Researcher: The target is a 2OG-Fe(II) oxygenase from Alphaproteobacteria, possibly just one domain of it, and the design is a 66-residue minibinder.

Target: MRTLTGDDACAYADAQATRYRPGDFLTAHDDDVAGKHRLYAYVLNFTPAWRPDWGGLLAFHDADGHVSEAYTPTFNALNIFRVPQQHAVTQVASFAGAQRFSITGWIRER

Starting binder: MKHNKNVITTDRETAYEILEIIEERFDKDNASATIMSFDEEMQREIEDFIFRVIVDAKFKDDGFRQ

Predicted structure:
């Protein structure tokens, strides 16, 4: 395990495996949880091929509730953003021909 | 700000190996879950790898270096 030292220099990543199958989704949230000290959120994509009409998009919301950006899960690509940021994973369509795989987590101060 | 970056995380072969690790994690321990931790040994290796990848990307794009 990496050891982090010093208040200003302390940072580490946590990580979890994720799998979205047809029908799976994650509703809008901003990752801002008191006491978690989350600086950045990330999604590192390992889905070999994906079509945008299959859903499963990483969607970012602006202050008015509109989708400002959305990304397909591109193989070996990193999505990273500052916390807090409203975002969701749109539902993977019932007709999707693949599953969405990624490593997700946060960069934290401690 | 752009939220999707082309980061060289590893070569293509290693990326497919990581995919297999993820798939096996869900197949072995099943089931209906969308989110799972890696096993203990793998968890530490993945966290170290991710931290290096993200730090390198931030330094290149955001100028974190002093």
């Amino acid at each position: 395990m990496r050891t982090l030292t010093g208040d200003d220099a302390c940072a580490y990543a946590d990580a979890q495996a994720t799998r979205y199958r047809p029908g799976d989704f994650l509703t809008a949230h901003d990752d801002d949880v008191a006491g978690k000290h989350r600086l950045y959120a990330y999604v590192l994509n390992f889905t070999p091929a994906w079509r945008p009409d299959w859903g499963g998009l990483l969607a970012f919301h602006d202050a008015d509730g509109h989708v400002s950006e959305a990304y397909t899960p591109t193989f070996n690509a990193l999505n990273i953003f500052r916390v807090p940021q409203q975002h969701a994973v749109t539902q993977v369509a019932s007709f999707a021909g693949a599953q969405r795989f990624s490593i997700t987590g946060w960069i934290r101060e401690r | 700000m752009k939220h999707n970056k082309n980061v060289i995380t590893t070569d293509r072969e290693t990326a497919y190996e990581i995919l297999e690790i993820i798939e096996e994690r869900f197949d072995k321990d099943n089931a209906s879950a969308t989110i799972m931790s890696f096993d203990e040994e793998m968890q530490r290796e993945i966290e170290d790898f991710i931290f290096r990848v993200i730090v390198d990307a931030k330094f290149k794009d955001d100028g974190f270096r002093q």

Where is the site?

Modeller: Mostly on the target's strands and nearby loops, including nonpolar F46, F75, F101 and I103 and accessible backbone around A17 and R19. The binder covers it with a strand, two helices and loops. All structures, and all verdicts on whether binding rises, falls or holds, are computed rather than measured.

Researcher: Call the best design so far the reference. Is the F26L/F51L variant a poorer binder than our starting reference?

Modeller: Yes, it is predicted to be far poorer. Binder F26, in the first helix, lies against target A17, T18 and R19, while binder F51, in the second, meets target A11. With both leucines, no reliable bound arrangement emerges. Lost aromatic surface may be responsible, but neither swap can be singled out.

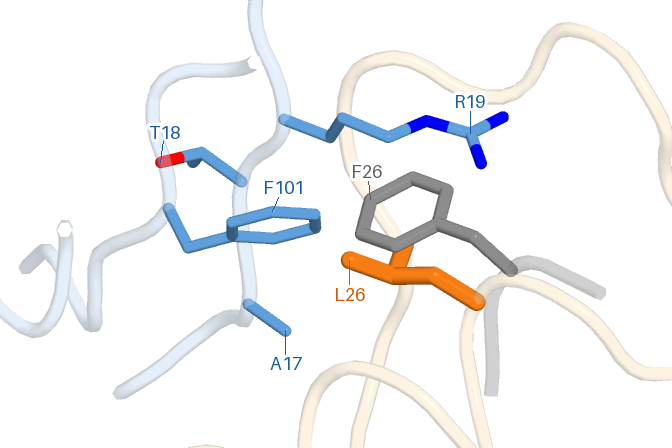
F26L beside target A17, T18, R19 and F101, with the old side chain gray, the new one orange and target residues blue. The close-ups each come from a single predicted structure, whose polar contacts are dashed; a bond that most other predictions lack is treated as absent in the text.

Researcher: How would binding shift if the binder took on A31E?

Modeller: No real shift is predicted. This loop position hydrogen-bonds to target R19 and R21 through its backbone, which glutamate supplies just as alanine does.

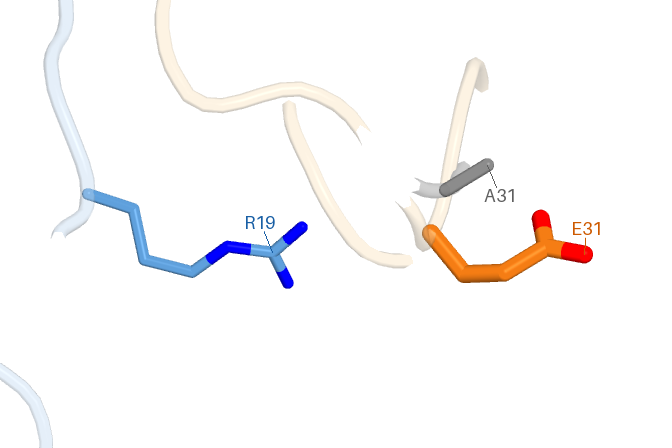
A31E beside target R19.

Researcher: Compare A57Q with the reference: which binds more tightly?

Modeller: Neither; they look equivalent in the predictions. The second-helix alanine only grazes target L78, and glutamine finds no lasting partner, so little seems at stake.

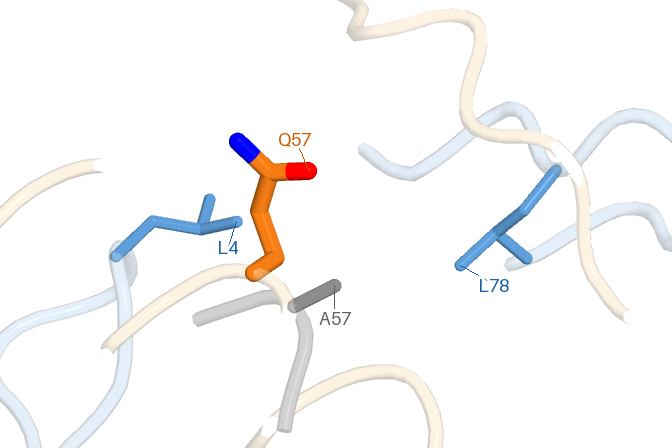
A57Q with target L4 and L78.

Researcher: Does F38W make a poorer binder?

Modeller: Yes, as modelled. Both rings reach from a binder loop to target Q16, A17 and I103. Tryptophan may be too bulky, but the unchanged contacts don't explain the loss.

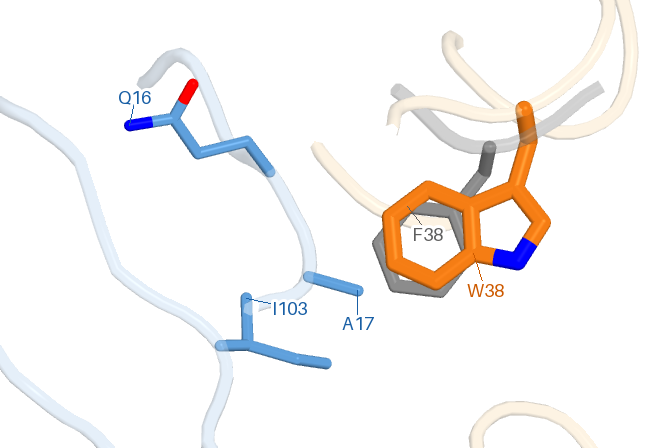
F38W with target Q16, A17 and I103.

Researcher: What would L19H/F26D do to binding?

Modeller: It is expected to weaken sharply. Binder L19 rests on target F46, P48 and F101, and binder F26 on target A17 through R19; the variant cannot be placed with confidence. Making this face of the first helix polar probably costs hydrophobic packing, though each swap's share is unknown.

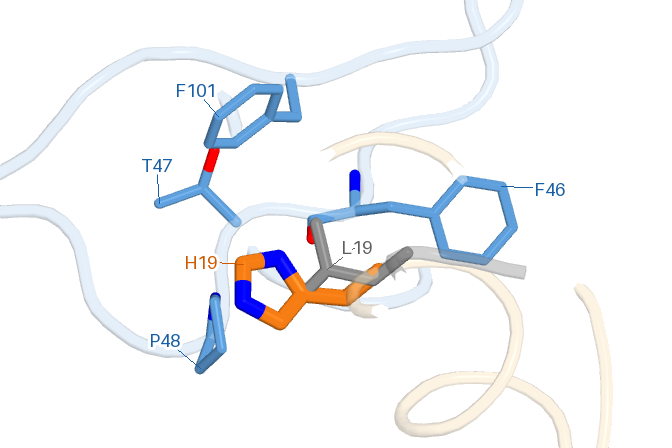
L19H with target F46, T47, P48 and F101.

Researcher: Which binds more tightly, V55K or the reference?

Modeller: The V55K variant, by prediction, so it becomes the reference. Neither valine nor lysine at this second-helix position stays in touch with the target. Contacts appear elsewhere, including binder M36 against target A17 and a hydrogen bond from binder H3's backbone to target E69. Lysine may suit an exposed helix surface, but no direct contact explains the gain.

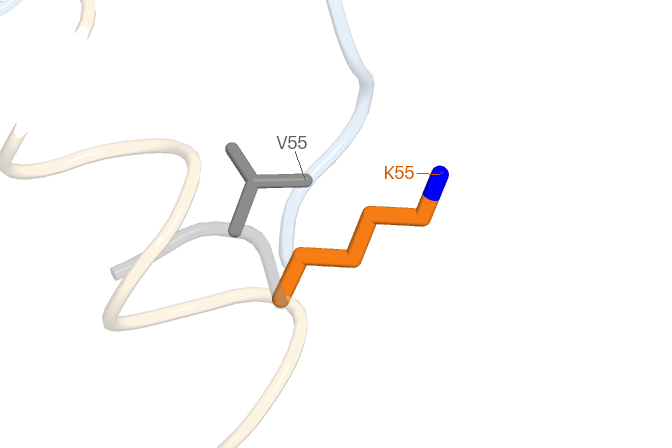
V55K, with no target residue close enough to draw.

Researcher: Is A15R/F51L a poorer binder than this new reference?

Modeller: Yes, much poorer in the predictions, with no dependable placement. Binder A15 nestles among target F46, F75 and N76, where arginine may not fit. Binder F51 now spans target M1, A11, Y12, A13 and I107, which leucine may cover less well. Either swap could be responsible.

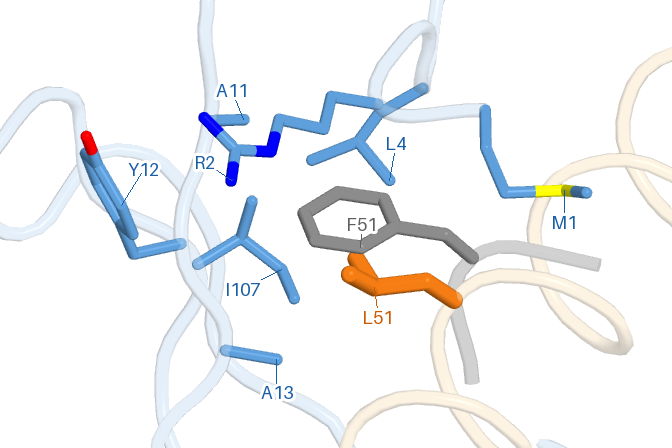
F51L with nearby target residues, including A11, Y12, A13 and I107.

Researcher: How would binding respond to I18M/E47R?

Modeller: It is predicted to fall steeply. In the reference, binder I18 touches target F46, while binder E47 lies against target Y12 and A13 and hydrogen-bonds to the latter's backbone. The variant has no trustworthy bound structure, so I can't tell whether the flexible methionine, the reversed charge or both are to blame.

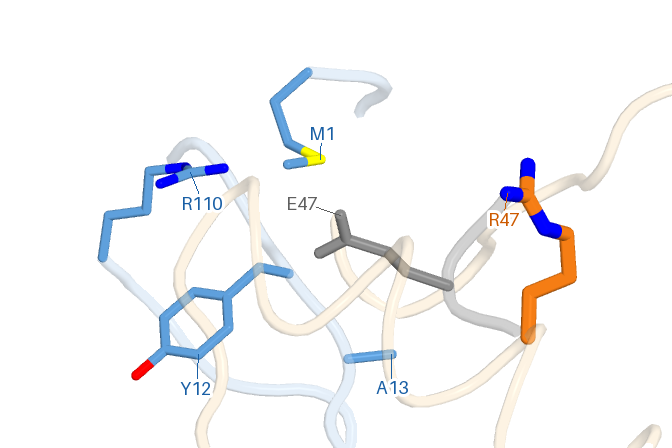
E47R, laid onto the earlier design's pose, with target M1, Y12, A13 and R110.

Researcher: Between A15S and the reference, which holds the target more tightly?

Modeller: Neither, computationally. Serine keeps this first-helix position against target F46 and F75, though the contact with target N76 and some others elsewhere drop away. Its small size probably makes it tolerable.

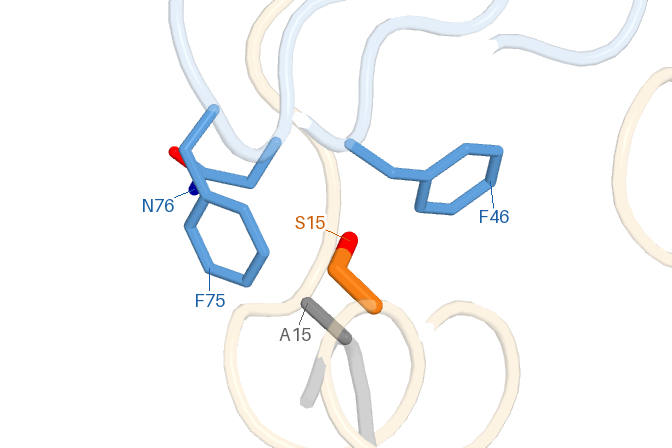
A15S with target F46, F75 and N76.

Researcher: Is T9Y/S32G a poorer binder than the reference?

Modeller: No, it is predicted to be better, and both swaps carry forward. On the binder's strand, T9 touches target L44, N76, A77 and L78 and hydrogen-bonds to N76; tyrosine leans on A77. In the binder's loop, G32 keeps serine's backbone bond to target R21.

Binder N6 gains a backbone pairing with target I80 and binder V7 meets target Y71, while binder H3 and N4 lose contacts. The strand may settle differently, or glycine may ease the loop; this step can't separate them.

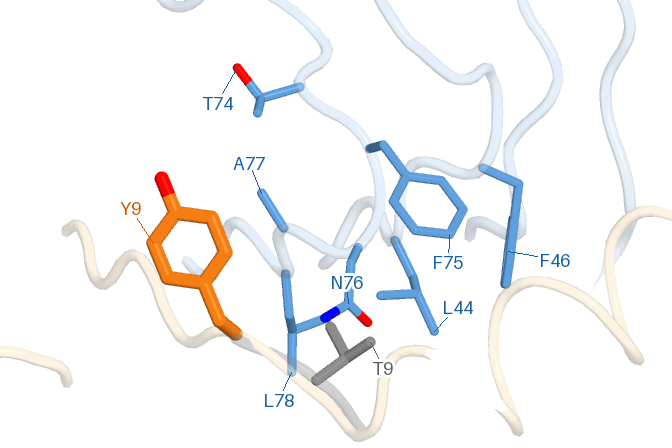
T9Y with nearby target residues, including L44, N76, A77 and L78.

Researcher: How would binding shift with A33D?

Modeller: Probably not at all, according to the model. Either loop residue bonds to target R19 through its backbone, and aspartate picks up no salt bridge despite the neighbouring positive charge.

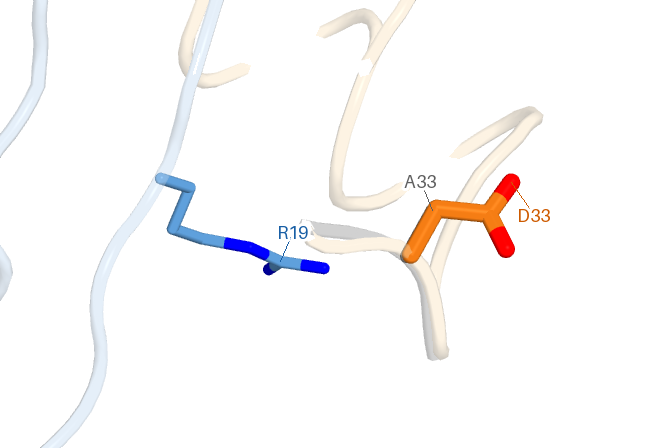
A33D beside target R19.

Researcher: Compare K60M with the reference: which is tighter?

Modeller: Their predicted binding is about equal. Neither lysine nor methionine in this binder loop engages the target consistently.

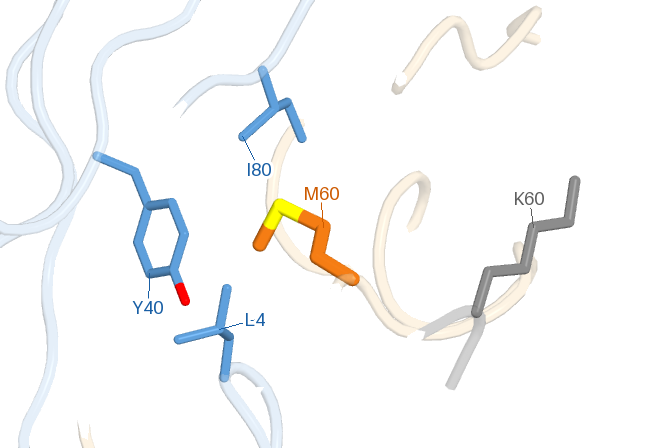
K60M, with the old binder laid onto the new pose, near target L4, Y40 and I80.

Researcher: Does Y9R/R12S give a poorer binder?

Modeller: Yes, that is the prediction. Binder position 9 trades packing against target A77 for hydrogen bonds to target T74 and the F75 backbone. Binder R12 lies along target F75, whereas serine merely brushes F75 and N76. The strand's backbone pairing with target I80 also goes. The new bonds apparently don't repay these losses, though neither swap is tested alone.

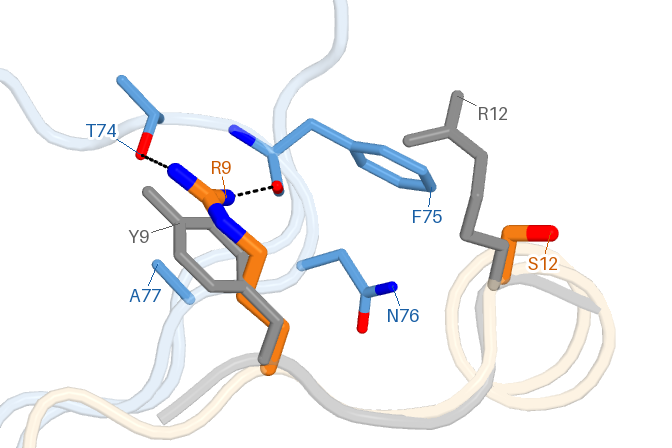
Y9R/R12S with target T74, F75, N76 and A77.

Researcher: What happens to binding with E47S?

Modeller: It is expected to hold steady. Serine preserves this second-helix position's contact with target Y12 and its hydrogen bond to the target's A13 backbone. A negative charge therefore seems unnecessary here.

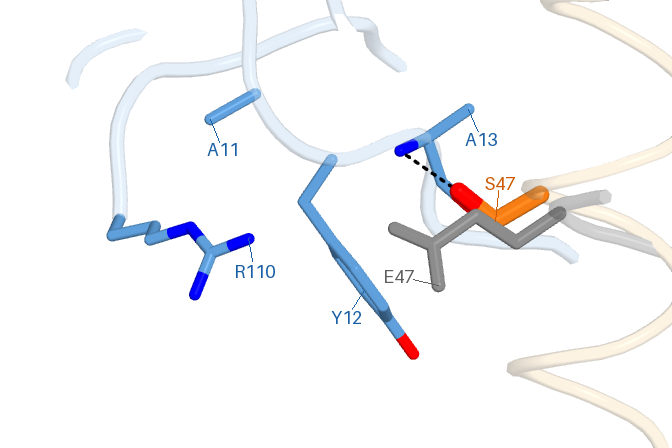
E47S with target A11, Y12, A13 and R110.

Researcher: Which binds more tightly, F51I or the reference?

Modeller: The reference does, as modelled. Phenylalanine reaches target A11, Y12, A13 and I107, but isoleucine reaches only A13. Binder E47 also loses its hydrogen bond and sits near the like-charged target D14. A broad, flat ring seems to cover this patch better than a short, branched chain.

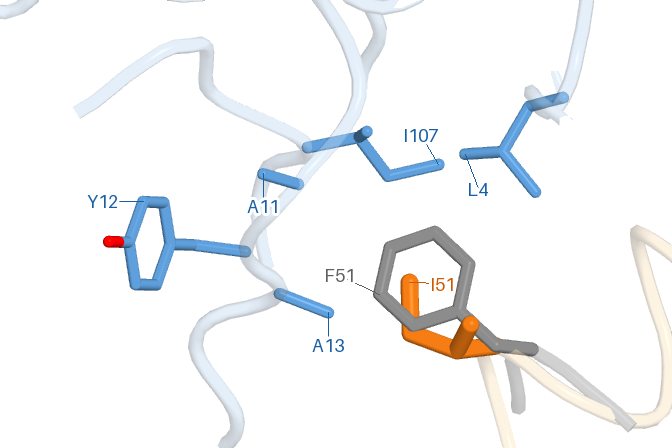
F51I with target L4, A11, Y12, A13 and I107.

Researcher: Is the I50H variant a poorer binder?

Modeller: Yes, by a large predicted margin. Like isoleucine, histidine in the second helix sits against target Y42, and it even adds a hydrogen bond to it. But binder Q43, E47 and F49 lose contacts. Burying a polar ring probably costs more than that bond returns.

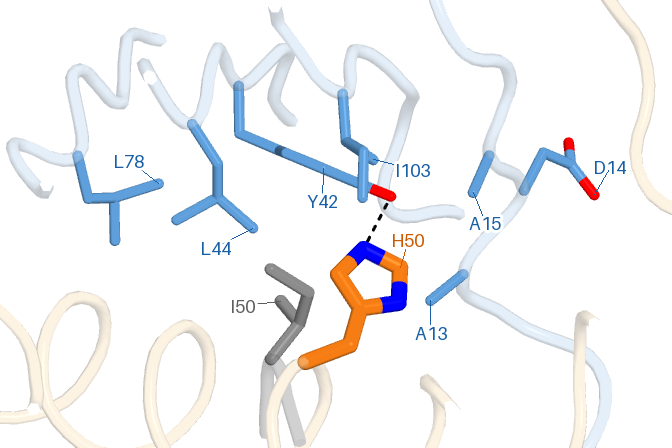
I50H with nearby target residues, including Y42, L44, L78 and I103.

Researcher: How would binding shift with I50T?

Modeller: It is predicted to weaken, though less than with histidine. Threonine still touches target Y42, but is smaller and more polar than isoleucine. Both results suggest this spot prefers nonpolar bulk.

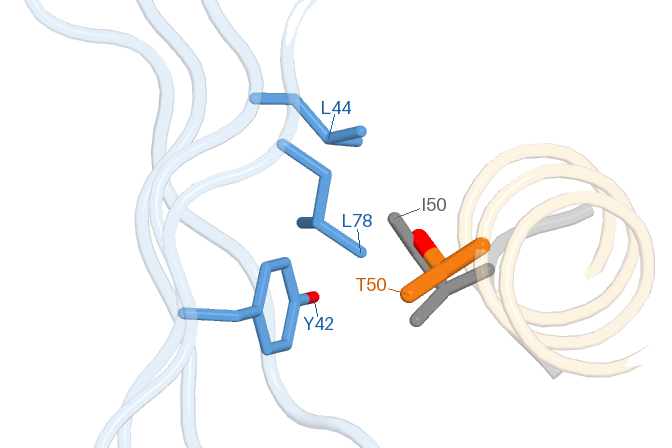
I50T with target Y42, L44 and L78.

Researcher: Set N6W against the reference: which binds more tightly?

Modeller: The N6W variant is predicted to, and it becomes the reference. Tryptophan keeps asparagine's backbone pairing with target I80 and adds packing against target Y40, I80, F81 and R82. Its large ring plausibly covers surface that asparagine leaves bare. Elsewhere, binder F59 reaches target L4 and binder D61 bonds to target Y40, while binder I8 loses packing with target L78.

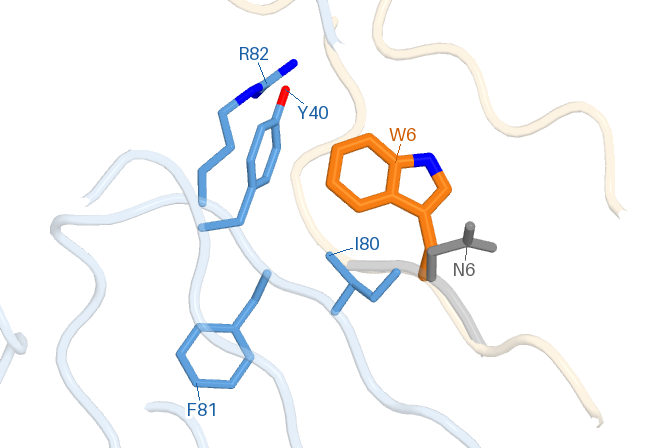
N6W with target Y40, I80, F81 and R82.

Researcher: Is K5R a poorer binder than that?

Modeller: No, an equivalent one in the predictions. Arginine on the binder's strand retains the salt bridge to target E69 and the packing against target F60, F81 and Q85. It loses target Y71 and gains a hydrogen bond to target Q85 as binder N4 loses its own. Either long, positive side chain seems to serve.

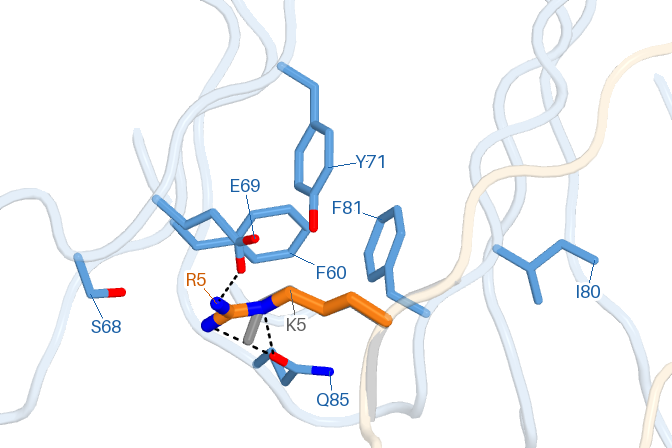
K5R with nearby target residues, including F60, E69, F81 and Q85.

Researcher: Which design comes out best overall?

Modeller: The one carrying N6W/T9Y/S32G/V55K. It is predicted to bind far better than the start, with a confidently modelled interface.

Final binder: MKHNKWVIYTDRETAYEILEIIEERFDKDNAGATIMSFDEEMQREIEDFIFRVIKDAKFKDDGFRQ

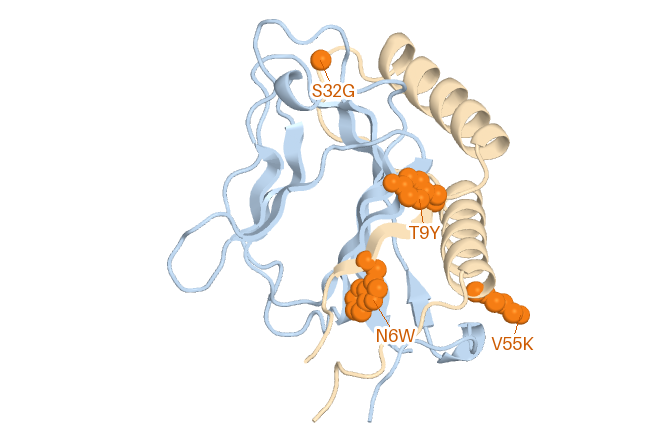
The final complex, with the target pale blue, the binder pale orange and side chains that differ from the start as orange spheres.

Researcher: What does this target want from a binder?

Modeller: The predictions favor nonpolar packing framed by backbone hydrogen bonds. The binder's strand and adjoining residues pair with target N76, L78, I80 and R82, and its middle loop with target A17 and R19. Single swaps support tryptophan at binder position 6, phenylalanine at 38 and 51, and isoleucine at 50. Binder position 5 accepts lysine or arginine, 15 alanine or serine, and 47 glutamate or serine.

Binder L19 and F26 look important as hydrophobic contacts, though that evidence comes from paired swaps. Likewise, Y9 and G32 are favored only as a pair, while K55 helps without a steady target contact.

The predictions argue against making the hydrophobic face polar, enlarging binder F38 or shrinking binder F51. They show little benefit from adding negative charge where the loop binds through its backbone, and they suggest that an extra hydrogen bond need not make up for a poorer nonpolar fit.